# Nanobody variants against ribosomal protein eL18

Target, large ribosomal subunit protein eL18 from Picrophilus torridus: MSVKVEKKTDSYLKDTIQKLLERSRESGSVFWRDIAIRLSSSRKNYATVNLGKLQRIASDDDIIVIPGYLLSSGVFNKKIKVSAFKISEKALKKLNDAGSEFVNLVDLASENPKGTNIKIIR

Starting nanobody binder, numbered sequentially along the chain: EVQLVESGGGLVQPGGSLTLSCAASGFTVSNYPMAWYRQAPGKKRELVAGIFKSGATEYMDSVKGRFTISRDNAKNSVYLQMNSLRAEDTAVYYCATRRYASYYGIDDPRGYDLWGQGTLVTVSS

Co-folded model of the target and the binder:
């Protein structure tokens, strides 16, 4: 596995939370505030989702937010847009190979400020 | 083989306008997020404007209402229309994309794996 450039996890986490709260205030939607609150809690409460679970429960064209970690275990061939706080390099490659899209949480909040049609998966 | 080439920079008076162009080769611009960044001497490289794969746009606060990012898929190009230019807009402007997904958002330069060489914009009376 190649070395991830992501470090200073607490700095990245604080920045993500702050920006999600900003997007929530600007849009008036509670969706991204809810995600920010989940990420503000203990790391024990973060979702940990493998691609095998997404294969079982997602439909093509779904927009999915994972308030936590997306990991690579399992077979995956759906065509979805998915966002998470963190994703493993192997999971990212499998998403790309399946023709799916990964979007950073803050970017998705900018693209979809109201959180319309987003499924939260834990 | 893959590259981004910026053009359109130059010297302009305050209040003036410029259009920057970014021609992409070796990939299709509509498949990836595209951004304009700028770097003034002694300053950090900062996001000016971005356009997501979906077509949604993002701007830094100081350029909202003055600058417009757009994408022309037929010409495989991205543009930055800059109006009401100010001295503080003086910088080298870079076009950027990421062809591989990243943790970093559109406003973090660490998320980009392809940069153009830059085009200089000087706003001076």
């Amino acid at each position: 596995m190649s070395v991830k450039v992501e470090k200073k996890t607490d700095s990245y986490l604080k920045d993500t939370i702050q920006k999600l709260l900003e997007r929530s205030r600007e849009s008036g939607s509670v969706f991204w505030r809810d995600i920010a609150i989940r990420l503000s809690s203990s790391r024990k409460n973060y979702a940990t989702v493998n691609l095998g679970k997404l294969q079982r429960i997602a439909s093509d064209d779904d927009i999915i937010v994972i308030p936590g970690y997306l990991l690579s275990s399992g077979v995956f061939n759906k065509k979805i847009k998915v966002s998470a706080f963190k994703i493993s390099e192997k999971a990212l490659k499998k998403l790309n190979d399946a023709g799916s899209e990964f979007v950073n949480l803050v970017d998705l909040a900018s693209e979809n400020p109201k959180g319309t049609n987003i499924k939260i998966i834990r | 083989e893959v590259q981004l080439v910026e053009s359109g920079g130059g010297l302009v008076q305050p209040g003036g306008s410029l259009t920057l162009s970014c021609a992409a080769s070796g990939f299709t611009v509509s498949n990836y997020p595209m951004a304009w960044y700028r770097q003034a001497p002694g300053k950090k490289r900062e996001l000016v404007a971005g356009i997501f794969k979906s077509g949604a746009t993002e701007y830094m606060d100081s350029v909202k209402g003055r600058f417009t990012i757009s994408r022309d898929n037929a010409k495989n190009s991205v543009y930055l229309q800059m109006n009401s230019l100010r001295a503080e807009d003086t910088a080298v402007y870079y076009c950027a994309t990421r062809r591989y997904a990243s943790y970093y958002g559109i406003d973090d330069p660490r998320g980009y794996d392809l940069w153009g060489q830059g085009t200089l914009v000087t706003v001076s009376s």

Every structure and every effect on binding below is computed by a predictive model, and none is measured.

## Phenylalanine 52 to lysine, alanine 101 to tryptophan

Binder Phe52, in CDR2, rests against target Asp107, Ser110 and Glu111, while binder Ala101, in CDR3, touches target Leu92 and Phe102. The variant is far inferior by the score, so the starting design remains the incumbent. No reliable pose emerges. Losing a flat ring or crowding a small site could each be responsible.

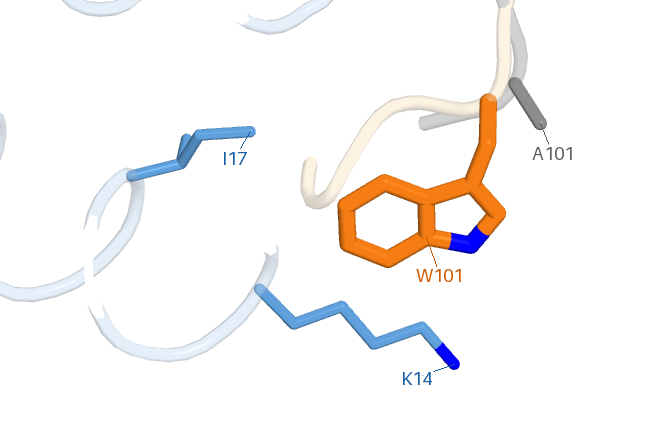
Alanine 101 to tryptophan near target Lys14 and Ile17, with the old binder laid onto the new pose, the old side chain gray, the new orange and target residues blue. Each close-up shows one of several predicted models, with close polar atoms joined by dashes; the text counts only contacts that most of the models share.

## Alanine 56 to asparagine, isoleucine 106 to alanine

Binder Ala56 (CDR2) touches target Glu111, and binder Ile106 (CDR3) meets target Asp107 through packing and a backbone hydrogen bond. By the score, this pair is far inferior. The model cannot place the binder with confidence, leaving the cause open.

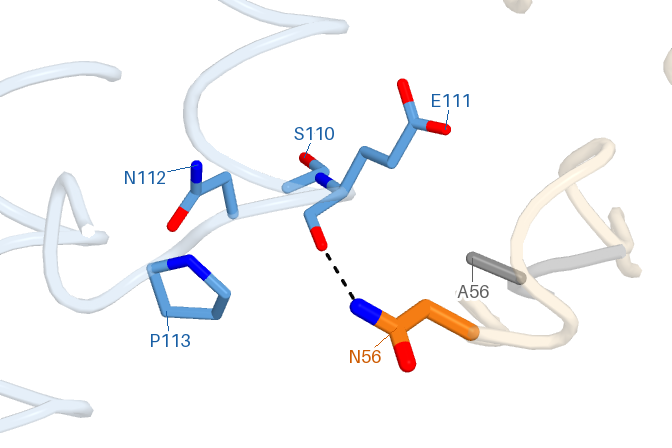
Alanine 56 to asparagine, beside target Ser110 and Glu111.

## Alanine 56 to arginine, tyrosine 103 to isoleucine

Binder Ala56 touches target Glu111. In CDR3, Tyr103 lies against target Glu6, Lys86 and Ile87, hydrogen-bonds to the Ile87 backbone, and uses its own backbone to bond with target Tyr12 and Asn104. The variant is about level with the incumbent and is not kept.

Arg56 bonds to the backbone of target Ser110, and Ile103 settles against target Tyr12 and Phe102. Binder Lys53 gains a salt bridge to target Glu101, while binder Ser54 loses its bond to target Glu111. Gains and losses plausibly cancel.

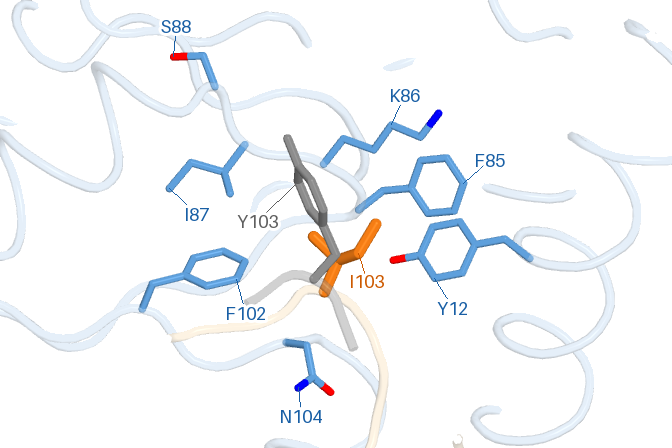
Tyrosine 103 to isoleucine, among target Tyr12, Ile87 and Phe102.

## Phenylalanine 52 to tyrosine, alanine 101 to isoleucine

Binder Phe52 covers the target's helical Asp107, Ser110 and Glu111, and Ala101 meets target Leu92 and Phe102. Enlarging both is inferior by the score. Each keeps its partners, and Tyr52 adds a hydrogen bond to Ser110. However, binder Glu58 loses its salt bridge to target Arg23, and the backbone bond to target Asn104 passes from binder Tyr103 to Ser102. The added bulk may nudge the loops out of place.

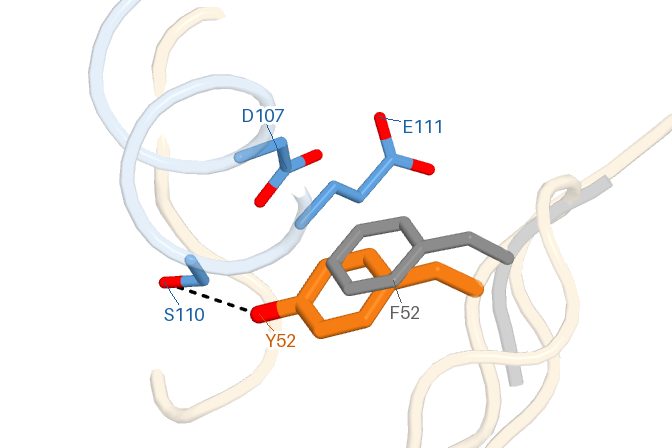
Phenylalanine 52 to tyrosine, with target Asp107, Ser110 and Glu111.

## Tyrosine 32 to alanine, aspartate 107 to threonine, proline 109 to glutamate

The binder's own Asp107 (CDR3) forms a salt bridge with target Lys19, whereas its Tyr32 (CDR1) and Pro109 (CDR3) have no lasting target contact. The score rates this variant inferior. Thr107 only grazes Lys19, though binder Lys53 gains a bridge to target Glu101. The cost may come from the lost charge pair or from altered loop support at positions 32 and 109.

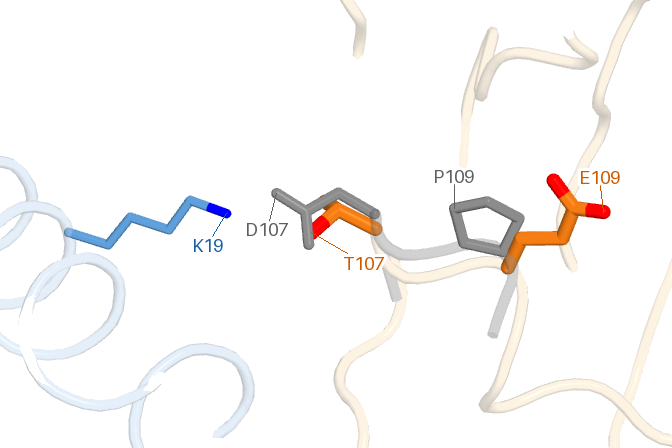
Aspartate 107 to threonine and proline 109 to glutamate, with target Lys19.

## Alanine 56 to arginine, tyrosine 103 to tryptophan

Binder Ala56 sits on target Glu111, and Tyr103 on target Glu6, Lys86 and Ile87. The result is far inferior by the score, with no trustworthy pose. Since Arg56 is tolerated alongside Ile103, tryptophan is the likelier cause, perhaps because its double ring fits poorly here.

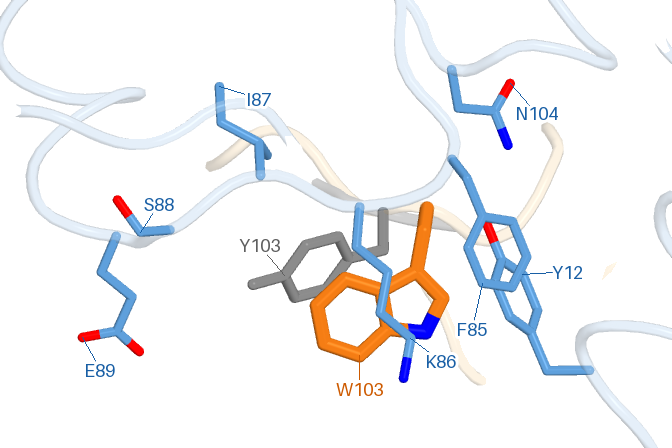
Tyrosine 103 to tryptophan, near target Tyr12, Lys86 and Ile87.

## Glutamate 58 to lysine, aspartate 107 to threonine

Binder Glu58 (CDR2) and Asp107 form salt bridges with target Arg23 and Lys19, respectively. The score is essentially unchanged, and the incumbent stays. Lys58 puts a like charge near Arg23, and Thr107 makes no steady contact. Both bridges therefore appear dispensable, as charge pairs exposed to water often are.

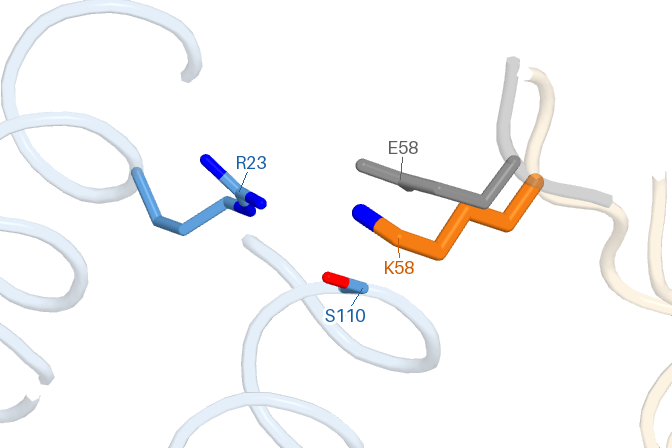
Glutamate 58 to lysine, with target Arg23 and Ser110.

## Arginine 98 to threonine, tyrosine 103 to serine

In binder CDR3, Arg98 only brushes target Asp107, while Tyr103 reaches target Glu6, Lys86 and Ile87. This variant is far inferior by the score. Its placement is too uncertain to yield contacts, so the two changes cannot be told apart.

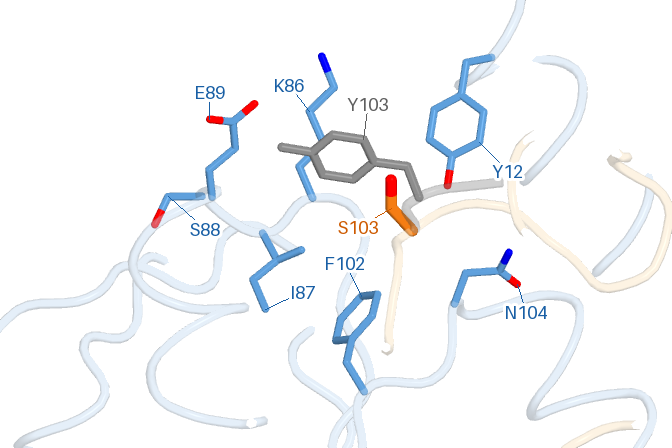
Tyrosine 103 to serine, near target Tyr12, Ile87 and Asn104.

## Phenylalanine 52 to tyrosine, tyrosine 103 to asparagine

Binder Phe52 lies on the target helix around Ser110, and binder Tyr103 bonds to the backbone of target Ile87. By the score the combination is far inferior, and no dependable pose results. Tyr52 still docks when paired with Ile101, which suggests that Asn103, or this particular pairing, adds to the damage.

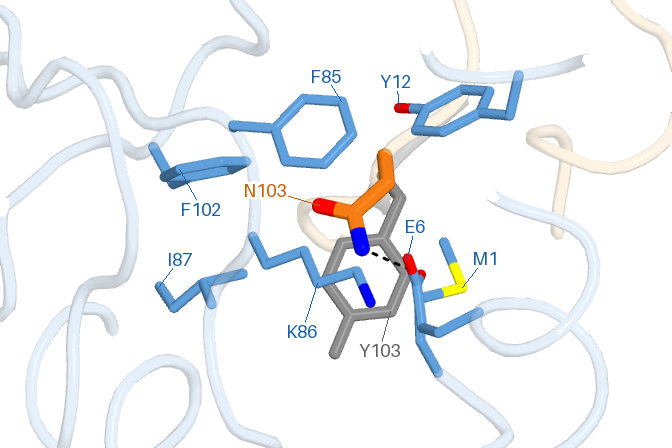
Tyrosine 103 to asparagine, with target Glu6, Tyr12 and Ile87.

## Phenylalanine 52 to lysine, serine 54 to tyrosine

Both of these CDR2 residues meet target Glu111, Phe52 by packing and Ser54 through a hydrogen bond. Replacing them is far inferior by the score, and the binder finds no settled position. Lys52 has now appeared in two such variants, suggesting that a positive charge near this acidic helix cannot replace the ring, although Tyr54 may also interfere.

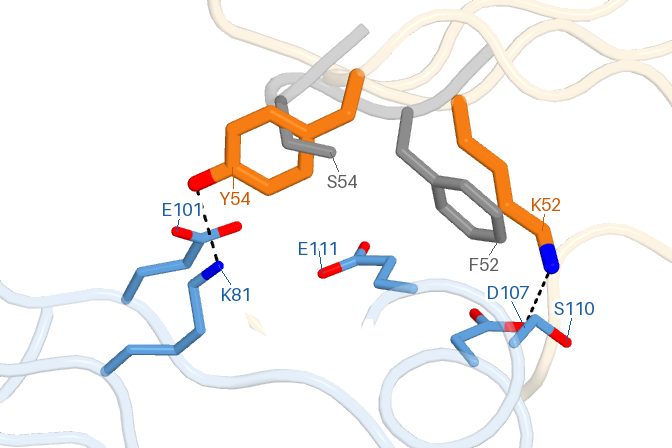
Phenylalanine 52 to lysine and serine 54 to tyrosine, near target Lys81, Asp107 and Glu111.

## Phenylalanine 52 to leucine, tyrosine 103 to phenylalanine

Binder Phe52 spans target Asp107, Ser110 and Glu111, and the Tyr103 hydroxyl bonds to target Ile87. These conservative changes are inferior by the score. Leu52 no longer reaches Ser110, and Phe103, lacking the hydroxyl, rests on target Tyr12 and Phe102. Binder Ser54 and Glu58 also lose their polar links, so a looser CDR2 may explain the drop.

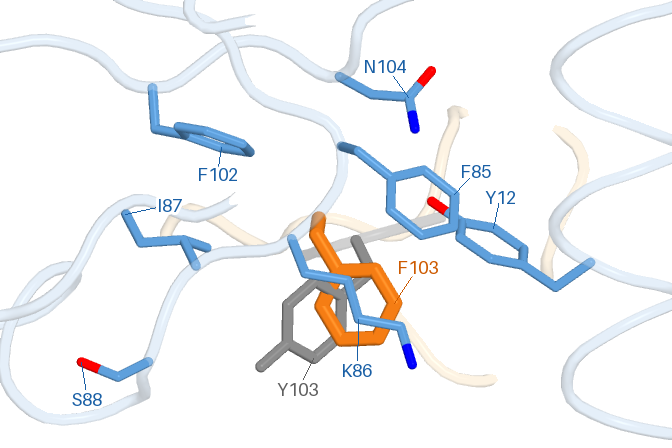
Tyrosine 103 to phenylalanine, among target Tyr12, Ile87 and Phe102.

## Tyrosine 100 to asparagine, tyrosine 103 to serine

Binder Tyr100 (CDR3) has no steady target partner, while Tyr103 leans on target Glu6, Lys86 and Ile87. The variant is superior by the score and becomes the incumbent, carrying both changes forward.

Ser103 touches target Phe102 and keeps the backbone bond to target Asn104. Asn100 makes no steady contact, but binder Ala101 now reaches target Asn96. The loop may sit more comfortably without the two rings. Because Ser103 fares so differently beside Thr98, its effect seems to depend on the rest of the loop, and Arg98 may have a supporting role.

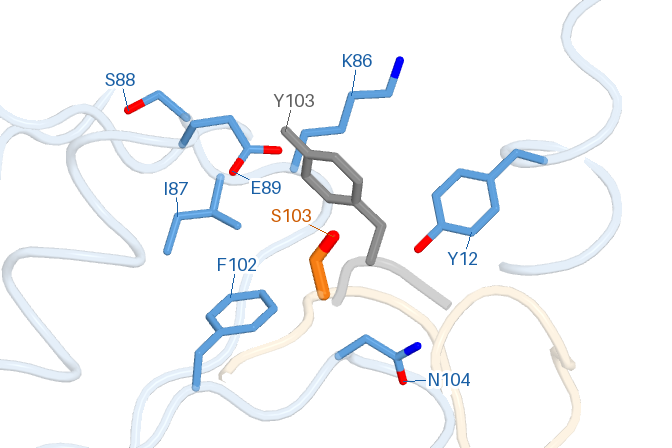
Tyrosine 103 to serine, with target Ile87, Phe102 and Asn104.

## Phenylalanine 52 to asparagine, glycine 105 to lysine

Binder Phe52 covers target Asp107, Ser110 and Glu111, and Gly105 (CDR3) skims target Asn104 and Asp107. Against the new incumbent, the variant is far inferior by the score. No credible pose is found. Loss of the ring is again a plausible cause, though Lys105 cannot be cleared.

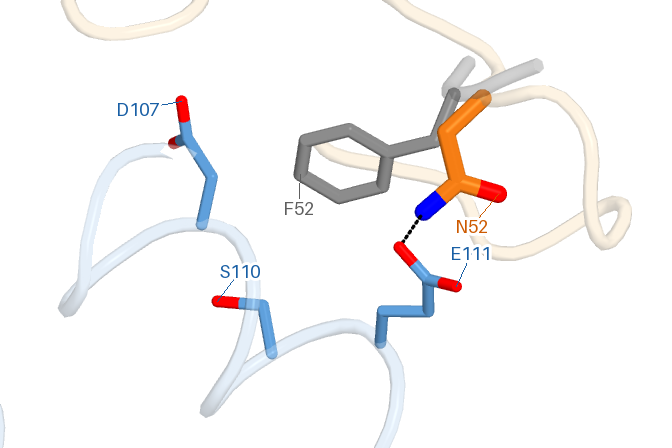
Phenylalanine 52 to asparagine, with target Asp107, Ser110 and Glu111.

## Serine 54 to tyrosine, glycine 105 to serine

Binder Ser54 hydrogen-bonds to target Glu111, and Gly105 lightly touches target Asn104 and Asp107. The score marks this pair as far inferior. Tyr54 lies against target Lys81 without the Glu111 bond, Ser105 rests on Asn104, and binder Arg110 comes near the like charge of target Lys8. Position 54 probably suits a small hydrogen-bond donor.

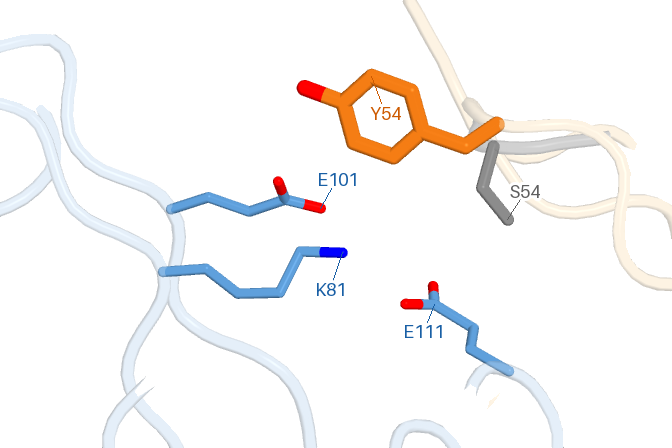
Serine 54 to tyrosine, near target Lys81, Glu101 and Glu111.

## Lysine 53 to arginine, alanine 101 to serine, isoleucine 106 to glutamine

Binder Lys53 (CDR2) grazes target Glu101, Ala101 touches target Leu92 and Asn96, and Ile106 both packs against and bonds to target Asp107. Together the changes are far inferior by the score.

The pose shifts. Arg53 bonds to the backbone of target Ser100, Ser101 retains only Leu92, and Gln106 retains only the backbone bond. CDR2 loses contacts from Phe52, Ala56 and Glu58, so the displacement may matter more than any single side chain.

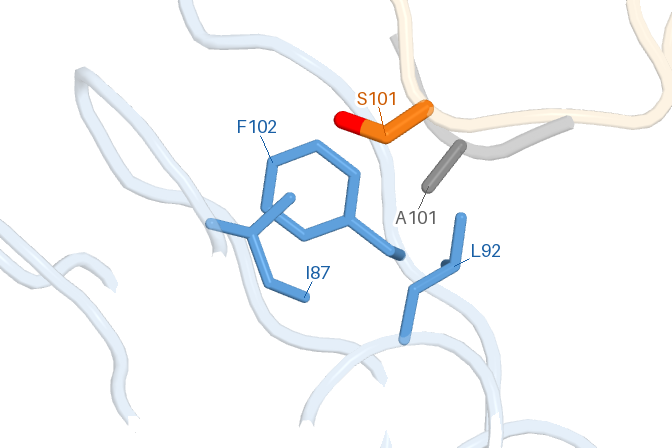
Alanine 101 to serine near target Ile87, Leu92 and Phe102, with the old binder laid onto the new pose.

## Glycine 105 to arginine, isoleucine 106 to glutamine

Binder Gly105 scarcely reaches target Asn104 and Asp107, and Ile106 sits against that same aspartate. By the score this variant is superior, and both changes enter the incumbent.

Arg105 lies along target Tyr12, Asn104 and Val106, forms a salt bridge with target Asp15 and hydrogen-bonds to target Thr16. Gln106 keeps the backbone bond to target Asp107. Arginine's long stem and charged tip probably outweigh the nearby positive charge of target Lys19 and the lost salt bridges of binder Glu58 and Asp107, although neither change is tested alone.

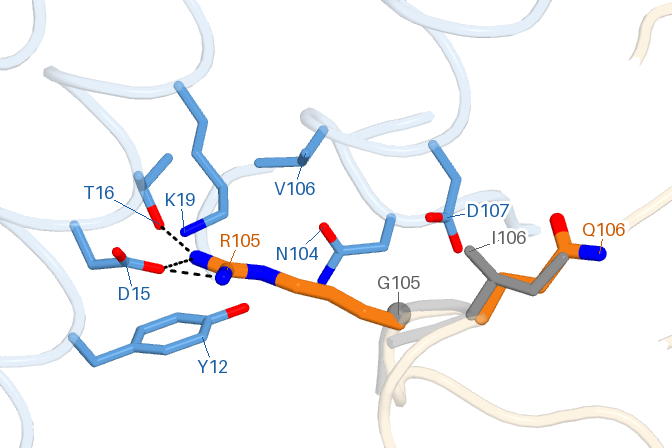
Glycine 105 to arginine and isoleucine 106 to glutamine, with target Tyr12, Asp15, Thr16 and Asp107.

## Serine 54 to arginine, arginine 105 to asparagine

Binder Ser54 bonds to target Glu111, and Arg105 engages target Asp15 and Thr16. The variant proves far inferior by the score. In a shifted pose, Asn105 hydrogen-bonds to both partners but cannot form a salt bridge. Arg54 pairs with target Glu101 yet approaches positive target Lys81, and binder Ala101 leaves target Leu92 and Asn96. Both lost charge at 105 and bulk at 54 may contribute.

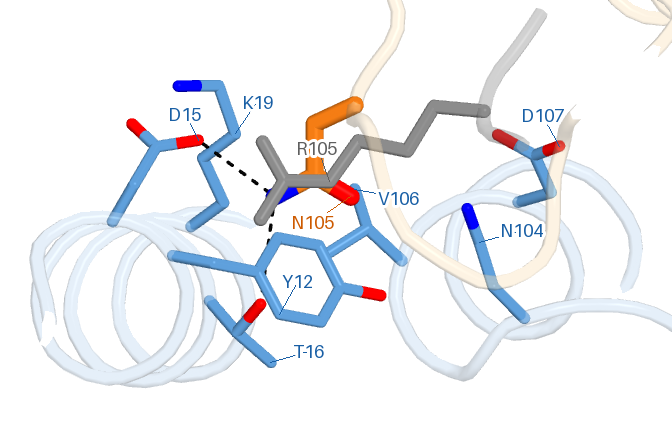
Arginine 105 to asparagine, near target Asp15, Thr16 and Lys19.

## Lysine 53 to arginine, glutamate 58 to isoleucine, alanine 101 to serine

Binder Lys53 hardly touches target Glu101, Glu58 now sits near the like charge of target Asp107, and Ala101 rests on target Leu92 and Asn96. The variant is superior by the score and takes over as incumbent with all three changes.

Arg53 forms a salt bridge with target Glu101, and neutral Ile58, just brushing target Ser110, removes the acidic pairing. Ser101 hydrogen-bonds to target Asn96 and the backbone of target Phe102, while binder Asn100 also meets Asn96. Arg53 and Ser101 fare badly in the earlier variant lacking Ile58 and Arg105, so they likely need one or both to sit productively.

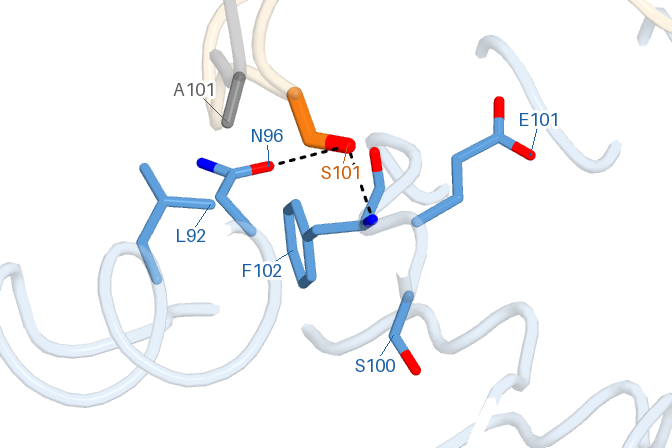
Alanine 101 to serine, with target Asn96, Glu101 and Phe102.

## Phenylalanine 52 to arginine, arginine 105 to lysine

Binder Phe52 rests on target Asp107 and Glu111, and Arg105 links to target Asp15 and Thr16. The pair is far inferior by the score, and the incumbent stands. The model offers no firm pose. Lysine preserves the charge but lacks arginine's broad hydrogen-bonding tip, though losing the ring at 52 might suffice to explain the result.

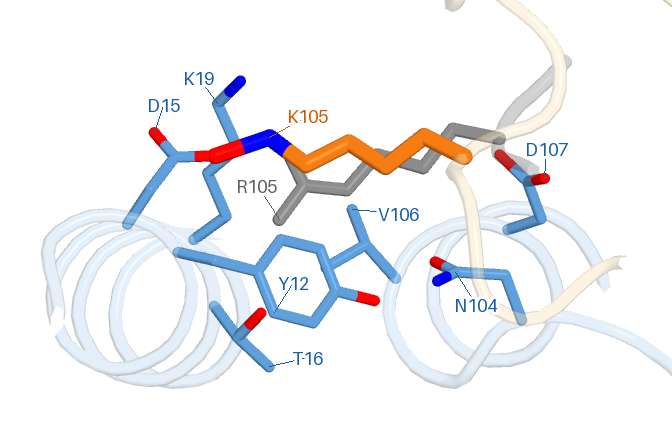
Arginine 105 to lysine, near target Asp15, Thr16 and Val106.

## The final design and what the target wants

The best design overall: EVQLVESGGGLVQPGGSLTLSCAASGFTVSNYPMAWYRQAPGKKRELVAGIFRSGATIYMDSVKGRFTISRDNAKNSVYLQMNSLRAEDTAVYYCATRRNSSSYRQDDPRGYDLWGQGTLVTVSS

It carries Arg53, Ile58, Asn100, Ser101, Ser103, Arg105 and Gln106. It is far superior to the start by the score, and its interface is predicted with confidence.

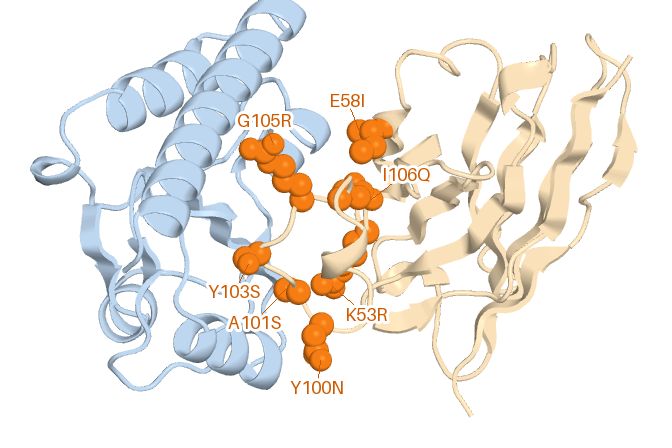
The whole final complex, with the target pale blue, the binder pale orange and side chains that differ from the start as orange spheres.

In CDR2, the predictions favor phenylalanine at 52 against the target helix bearing Asp107 and Glu111, a small hydrogen-bond donor at 54 for target Glu111, and arginine at 53 for target Glu101. Alanine suffices at 56, and a neutral residue at 58 avoids facing target Asp107 with another acid.

In CDR3, they favor small polar residues at 100, 101 and 103, lying along target Asn96, Phe102 and Asn104. Arginine at 105 reaches target Asp15 and Thr16, while the backbone at 106 holds target Asp107.

The predictions disfavor every variant that replaces binder Phe52 or puts a bulky residue at 54 or 101, whereas the starting salt bridges to target Lys19 and Arg23 appear expendable. Because the changes come in groups, these preferences are best read as combinations: the same serine at 101 or 103 appears in both superior and far inferior variants.